Engineer: The surface this antibody Fv covers includes two helical stretches and their neighbouring loops, on an HPr domain-containing protein from Eubacteriales.

Target: MKKVMIKLSTITDIRDFVSQVTLYDGDVDLSSGRYVVDGKSIMGIFSLDLLKPIEMTVSNDKTAGELLSRISSFIVK

Starting design: VH: EVQLVESGGGLVQPGGSLRLSCAASGFTFSDYLMNWVRQAPGKGLEWVGQIISHNGKSTTHYAESVKGRFTISRDDSKNSLYLQMNSLKTEDTAVYYCARGDLYTDGGFDYWGQGTTVTVSS VL: DIVMTQTPLSLSVTPGQPASISCKSSQSLVTARGISVLNWVLQKPGQSPQRLIYEASNRASGVPDRFSGSGSGTDFTLKISRVEAEDVGVYYCMQVMNQYTFGQGTKLEIK

Backbone model:
């Protein structure tokens, strides 16, 4: 598993993020506290507390690097 | 053409309740997040809250000034947005606008209704 | 909360002259993609609000090219190159970085 922190602030942040994740062949989970949602679900993402950075988990380590590169603009420390 | 028509405004006493409606037409209502924005007499615009629906489920967000008192709902089969206002205060006196969220740009609200007036006065 | 501050709050302009409205945010409005998410909204007398400018500098559909937006980060400007009588109303800046917050509004009048 590969984990990174991301920040999604606006409608177009969410849409751009989902467009990249949807093209990825693998599982992507987003979490804030105890809440976990599908990173391919716009509705799921809207249910999270987006005022703070959220945790992204990519289940397939071998393919995670390419996905993380495509969404690198959303990654925070 | 996109149309949003608010109704249900009126005079109500402090502590009372009122339900506003917004009838939508000219677009696929279920595909859009919808908002309420208000404007007190002689004052500026204030966002009240939003609702998004996806696959029969809804998520709502509210401005801090209305949390716990106002409830936003929608009925996609009727192309309608609702605002249930409870425990009304005099500072809730305003014109209430229904507004459609732009889902393609960070452009906020691309269409607005004509507004309905709520007066909270004893 | 992100506080939006407009100056001036009132502006009186001779027709055909330029007008300029400033908007400052209490926090940066730059997204991870480097875009400033600041909008301008106009409310003409007796009318509902309407979108003018989105993402700091993009004109909404149907908005005349005499309207232009500029700025980035925390400091933004709306300019009207030649004010016309139909431009009267109240102009609001609005942030969409975290939920939605409006400036106080700037009333534009013709003198």
């Amino acid at each position: 598993m590969k984990k990174v922190m991301i920040k999604l602030s606006t409608i177009t942040d969410i849409r751009d993020f989902v467009s990249q994740v949807t093209l990825y062949d693998g599982d992507v989970d987003l979490s804030s506290g105890r809440y976990v949602v599908d990173g391919k679900s716009i509705m799921g993402i809207f249910s999270l507390d987006l005022l703070k950075p959220i945790e992204m988990t990519v289940s397939n380590d071998k393919t995670a690097g390419e996905l993380l590169s495509r969404i690198s603009s959303f990654i925070v420390k | 053409e996109v149309q949003l028509v608010e109704s249900g405004g009126g005079l109500v006493q402090p502590g009372g309740s009122l339900r506003l409606s917004c009838a939508a037409s000219g677009f696929t209502f279920s595909d859009y997040l919808m908002n309420w924005v208000r404007q007190a007499p002689g004052k500026g615009l204030e966002w009240v809250g939003q609702i998004i629906s996806h696959n029969g489920k809804s998520t709502t967000h509210y401005a801090e000034s209305v949390k716990g008192r106002f409830t936003i709902s929608r009925d996609d089969s009727k192309n309608s947005l609702y605002l249930q206002m409870n425990s009304l205060k005099t500072e809730d006196t305003a014109v209430y606008y229904c507004a459609r969220g732009d889902l393609y740009t960070d452009g906020g609200f691309d269409y607005w209704g004509q507004g309905t007036t709520v007066t909270v006065s004893s | 909360d992100i506080v939006m501050t407009q100056t001036p709050l009132s502006l009186s302009v001779t027709p055909g002259q330029p007008a300029s409205i400033s908007c400052k945010s209490s926090q940066s409005l730059v997204t991870a993609r480097g875009i400033s998410v600041l909008n301008w909204v106009l409310q003409k007398p007796g009318q509902s609000p309407q979108r003018l400018i989105y993402e700091a500098s993009n004109r909404a559909s149907g908005v005349p090219d005499r309207f232009s937006g500029s700025g980035s980060g925390t400091d933004f400007t709306l300019k009207i190159s030649r004010v016309e009588a139909e431009d009267v109303g109240v102009y609001y800046c609005m942030q969409v970085m975290n939920q939605y917050t409006f400036g106080q509004g700037t009333k534009l009048e013709i003198k």

Analyst: Every structure and outcome here is computed, so the verdicts reflect predictions and not measured affinities. HC and LC mark the binder's heavy and light chains, each numbered sequentially. Unmarked residues are the target's, and the baseline is the best design so far.

Engineer: HC H54 rests on M43, which HC K57 grazes. HC L103 contacts I11 and R15, and LC M97 meets S9. True or false: HC H54->M, HC K57->M, HC L103->Q and LC M97->T together change predicted binding very little.

Analyst: True, so the baseline stays. The pose shifts and HC M54 reaches R15 and I42, while the other edited positions loosen. Gains, including some at unedited residues, seem to offset losses.

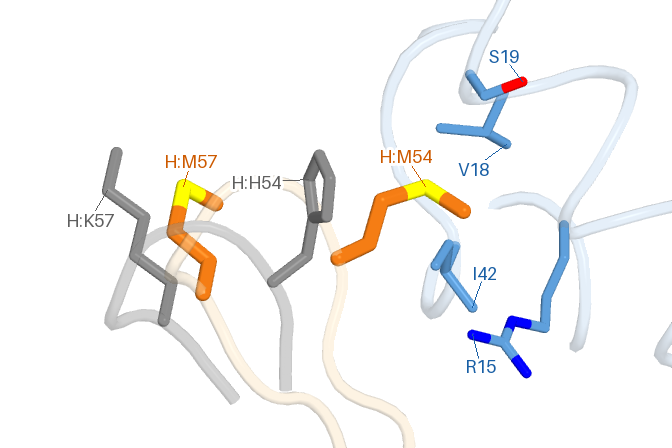
HC H54->M and HC K57->M near R15 and I42, with old side chains gray, new ones orange and target residues blue. These views use one predicted model apiece and draw its polar contacts as dashes; some don't hold up in repeat predictions, and the text doesn't count them.

Engineer: HC S58 skims M43 and HC T59 lies against S47. Do HC S58->F and HC T59->D make a weaker binder?

Analyst: Yes, far weaker in prediction, with no reliable pose. Added bulk or a charge beside this largely hydrophobic patch could be responsible.

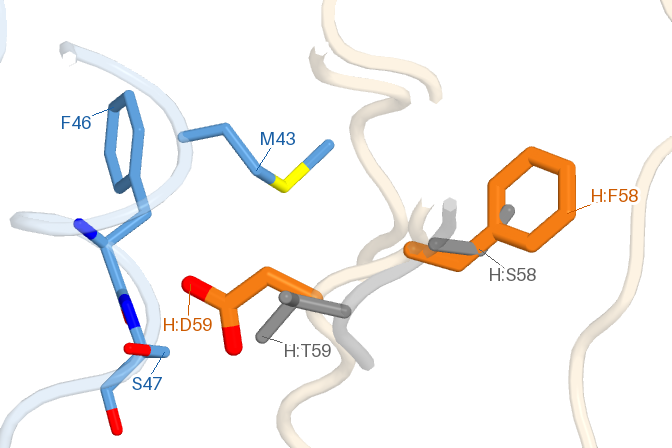
HC T59->D and HC S58->F overlaid on the earlier pose, near M43, F46 and S47.

Engineer: HC I52 sits on F46 and LC V37 on T10. HC L33 brushes I11 and F46, and HC S53 brushes M43. Are HC L33->V, HC I52->E, HC S53->Y and LC V37->I beneficial, detrimental or neutral?

Analyst: Strongly detrimental, as modelled. No dependable pose emerges. Burying glutamate against an aromatic ring is a plausible cost, though no edit is isolated.

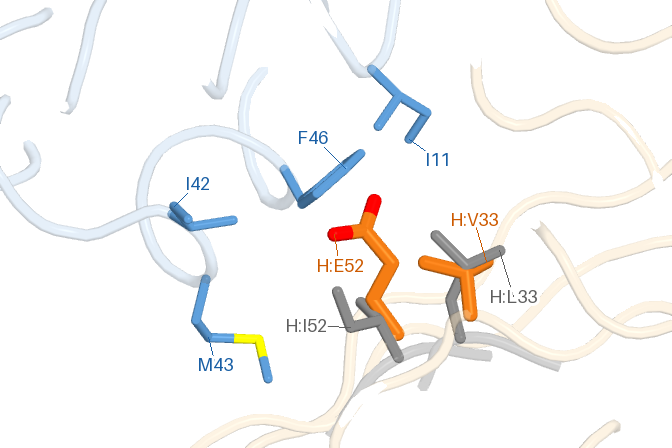
HC I52->E and HC L33->V overlaid on the earlier pose, near I11 and F46.

Engineer: HC D106, in CDR-H3, hydrogen-bonds to T10, T12 and the backbone of I11 and T12. LC V37 touches T10. Do HC D106->N and LC V37->L reduce the hold?

Analyst: Yes, the predicted hold drops sharply and the placement is uncertain. Aspartate suits the exposed backbone amides where a helix begins, so losing its charge may matter, as may leucine's bulk.

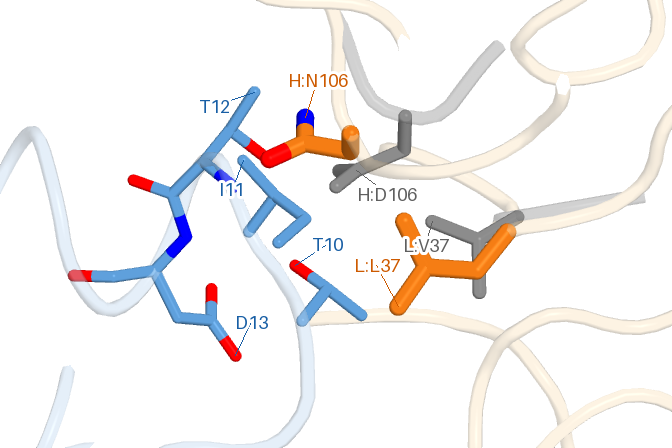
HC D106->N and LC V37->L overlaid on the earlier pose, beside T10 through D13.

Engineer: HC I52 contacts F46, HC D106 bonds to both threonines, LC T31 grazes T10 and D13, and LC R33 bonds to T12 and salt-bridges D16. True or false: HC I52->F, HC D106->N, LC T31->H and LC R33->T change little.

Analyst: False; computed binding deteriorates greatly, without a trustworthy pose. Removing charged partners for both T12 and D16 probably contributes.

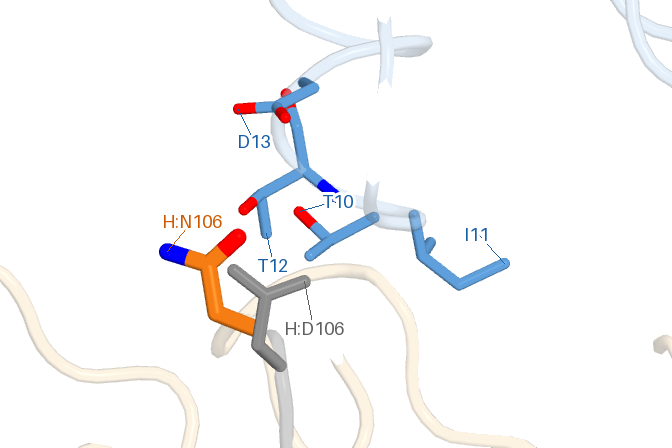
HC D106->N overlaid on the earlier pose, beside T10 through D13.

Engineer: HC K57 only skims M43, while LC N98 leans on L51. Do HC K57->E and LC N98->P weaken binding?

Analyst: No, it is predicted to strengthen, and both enter the baseline. HC E57 still just skims M43, but LC P98 settles against S9 and L50. Proline may stiffen CDR-L3 while offering a compact nonpolar surface, though the charge reversal could also help.

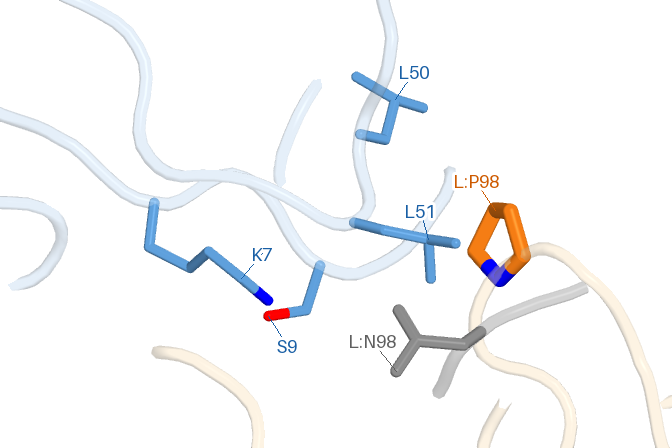
LC N98->P with S9, L50 and L51.

Engineer: HC L103 now brushes I11 and R15, and HC D106 still bonds to T10 and T12. Which label fits HC L103->E with HC D106->L: beneficial, detrimental or neutral?

Analyst: Detrimental, by a wide predicted margin. The pose is unresolved, but a leucine side chain cannot hydrogen-bond to the threonines, a likely cost.

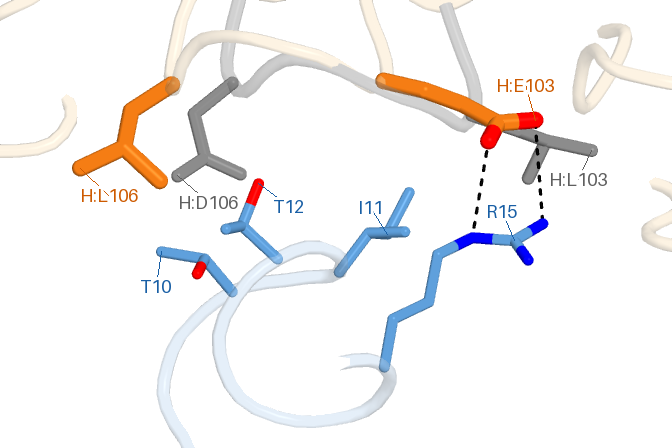
HC D106->L and HC L103->E with T10, T12 and R15.

Engineer: LC T31 contacts T10, LC A32 meets D13, S73 and F74, LC R33 meets T12 and D16, and LC P98 meets S9 and L50. Do LC T31->D, LC A32->L, LC R33->Q and LC P98->N loosen the hold?

Analyst: Yes, the expected hold is much reduced, with no credible pose. Making CDR-L1 more negative beside acidic D13 and D16 may be part of it.

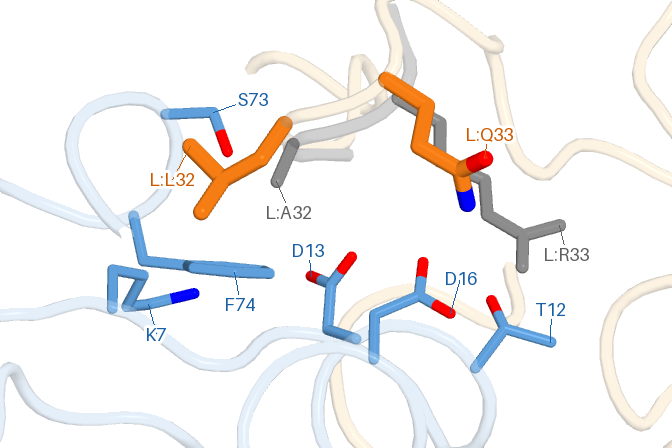
LC A32->L and LC R33->Q overlaid on the earlier pose, near D13, D16 and F74.

Engineer: HC Y104 lies on R15 and HC T105 grazes T12. HC D106 holds the threonines, and LC A32 meets D13, S73 and F74. True or false: HC Y104->W, HC T105->G, HC D106->N and LC A32->G make little difference.

Analyst: False; modelled binding falls steeply and no placement is convincing. The glycines might slacken both loops, compounding the lost charge.

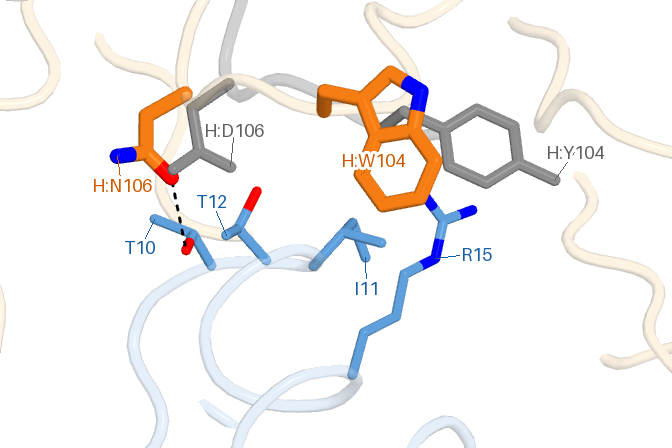
HC D106->N and HC Y104->W with T10, T12 and R15.

Engineer: HC D106 and LC V37 both touch T10, and the former also bonds to T12. Do HC D106->Q and LC V37->H make a weaker binder?

Analyst: Yes, a far weaker one is predicted. Without a reliable pose, crowding around T10 by these larger side chains is only an inference.

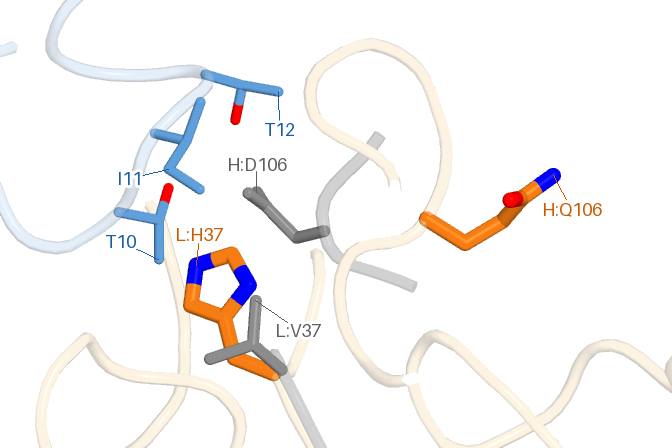
HC D106->Q and LC V37->H overlaid on the earlier pose, beside T10, I11 and T12.

Engineer: HC T59 contacts M43 and F46, HC Y104 contacts R15, HC D106 the threonines, and LC P98 both S9 and L50. Choose a label for HC T59->V, HC Y104->F, HC D106->N and LC P98->A.

Analyst: Detrimental, in prediction. HC V59 keeps its contacts, and LC A98 touches L50 and makes a backbone hydrogen bond to S9. HC N106 still bonds to both threonines but loses its packing against T12, and HC F104 hardly reaches R15. A looser CDR-H3 fit may explain the decline.

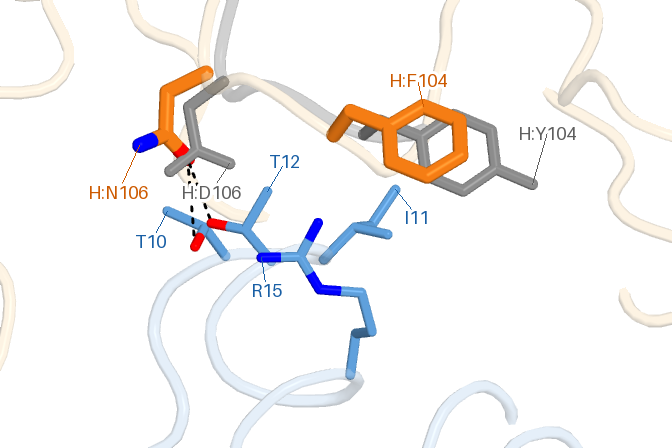
HC D106->N and HC Y104->F with T10, T12 and R15.

Engineer: HC I52 rests on F46 and LC M97 on S9. Do HC I52->L and LC M97->H reduce the hold?

Analyst: Yes, the computed hold is reduced. Yet both contacts survive, HC L52 adds M43, and LC H97 hydrogen-bonds to S9. The contacts don't explain this result.

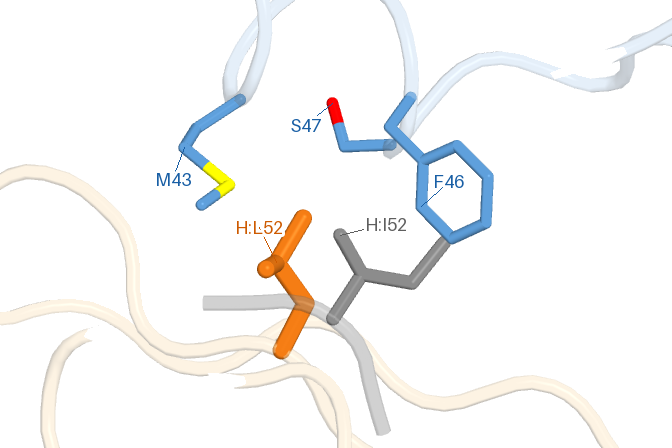
HC I52->L with M43, F46 and S47.

Engineer: HC E57 brushes M43 and LC T31 sits against T10. True or false: HC E57->G with LC T31->N leaves binding much the same.

Analyst: False; predicted binding deteriorates. HC G57 still brushes M43, LC N31 only grazes T10, T12 and D13, and HC Y104 loses its packing against R15. Glycine's flexibility might unsettle the fit, but the edits aren't separated.

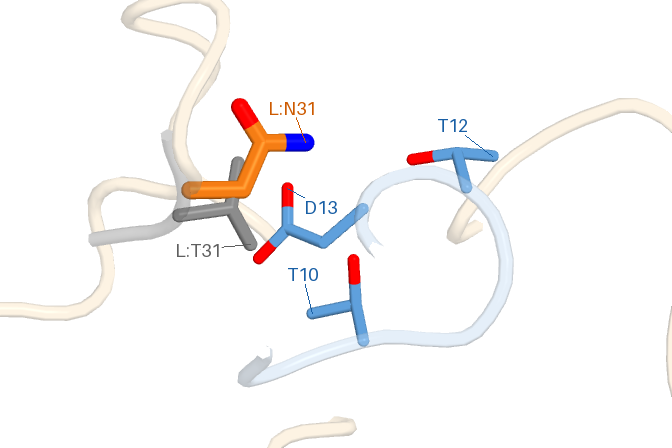
LC T31->N with T10, T12 and D13.

Engineer: HC T105 skims T12, near LC T31 on T10. Do HC T105->Q and LC T31->Y weaken binding?

Analyst: Yes, severely in the model, and the pose is indeterminate. Tyrosine may be too large for the space beside T10.

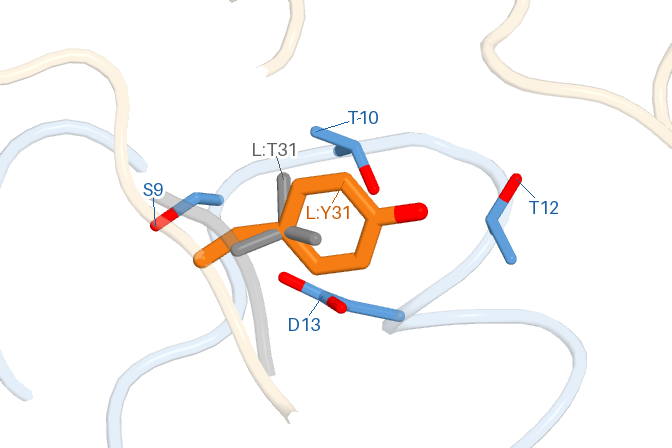
LC T31->Y with S9, T10, T12 and D13.

Engineer: HC H54 lies against I42 and M43, and LC T31 against T10. Are HC H54->Y and LC T31->N beneficial, detrimental or neutral?

Analyst: Beneficial, as predicted, and both join the baseline. HC Y54 rests on M43, while LC N31 keeps T10 and hydrogen-bonds to T12. Since the same LC edit lost ground alongside HC E57->G, its partner seems to matter, and an aromatic ring plausibly suits methionine.

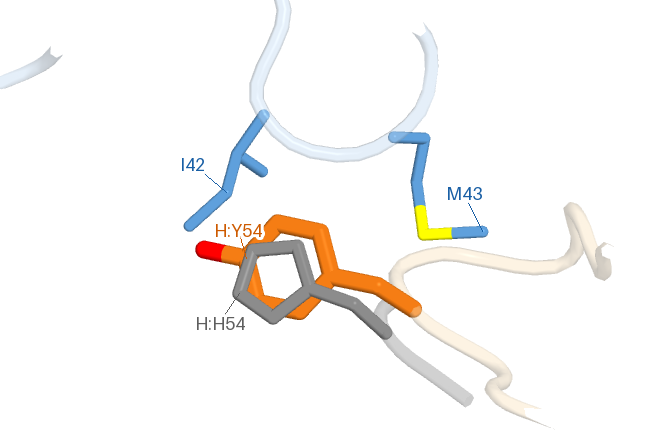
HC H54->Y with I42 and M43.

Engineer: HC T105 grazes I11 and T12, while HC M34, HC D110 and LC S36 make no lasting target contact. Do HC M34->V, HC T105->D, HC D110->H and LC S36->N reduce the hold?

Analyst: No, the predicted hold becomes firmer, and all are carried forward. Their own contacts are unchanged, though HC E57 now settles onto M43. The effect may be indirect, and the contacts single out no cause.

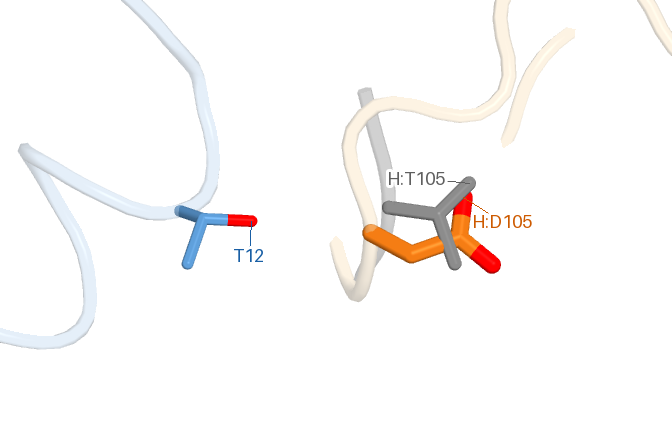
HC T105->D beside T12.

Engineer: HC V34 has no steady target partner, and LC P98 meets S9 and L50. True or false: HC V34->M with LC P98->L changes little.

Analyst: False; modelled binding worsens. LC L98 keeps both partners, but framework residue HC H61 slips off S47. Either edit might alter how the loops sit.

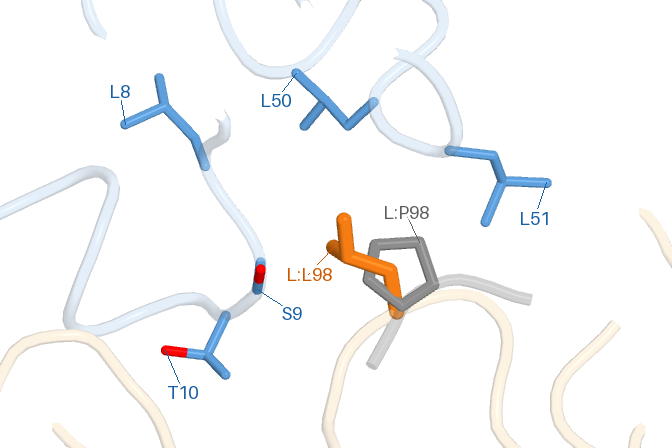
LC P98->L with S9, L50 and L51.

Engineer: HC T59 spans M43, F46 and S47, HC Y104 meets R15, LC N31 meets T10, and LC P98 meets S9 and L50. Do HC T59->L, HC Y104->R, LC N31->S and LC P98->Y make a weaker binder?

Analyst: Yes, much weaker by prediction. HC L59 loses M43, LC Y98 loses S9, and HC R104 and LC S31 make only glancing contact. Packing elsewhere against T12, S47 and L51 also goes. Repulsion from R15 and added bulk may both contribute.

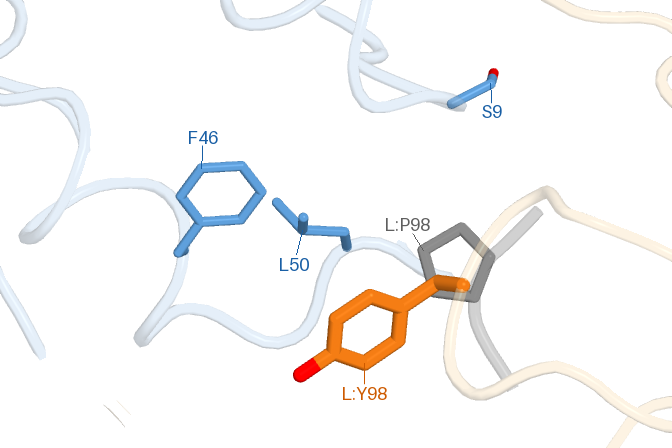
LC P98->Y with S9, F46 and L50.

Engineer: Which design comes out best overall?

Analyst: The one carrying HC M34->V, HC H54->Y, HC K57->E, HC T105->D, HC D110->H, LC T31->N, LC S36->N and LC N98->P. Its predicted binding is far better than the start's, with moderate confidence in the interface.

Final design: VH: EVQLVESGGGLVQPGGSLRLSCAASGFTFSDYLVNWVRQAPGKGLEWVGQIISYNGESTTHYAESVKGRFTISRDDSKNSLYLQMNSLKTEDTAVYYCARGDLYDDGGFHYWGQGTTVTVSS VL: DIVMTQTPLSLSVTPGQPASISCKSSQSLVNARGINVLNWVLQKPGQSPQRLIYEASNRASGVPDRFSGSGSGTDFTLKISRVEAEDVGVYYCMQVMPQYTFGQGTKLEIK

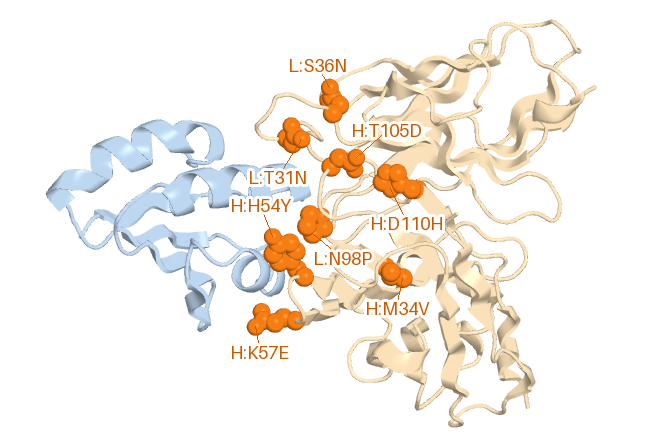
The final complex, with the target pale blue, the binder pale orange and changed side chains as orange spheres.

Engineer: What does this target want from a binder?

Analyst: The predictions favor a short acid, HC D106, at the helix start around T10 and T12. Every design replacing it fares worse, though always with other edits. Around it, they favor HC Y104 against R15, positive LC R33 opposite D16, and compact side chains at LC 31, LC 32 and LC 37.

On the patch around M43 and F46, they favor nonpolar HC I52, aromatic HC Y54 and small HC T59, with HC H61 bonding to the F46 backbone. LC M97 and LC P98 cover S9, and the proline also reaches L50.

As inferences from grouped edits, they argue against acids facing F46, a positive charge facing R15, and bulky residues crowding S9 and T10.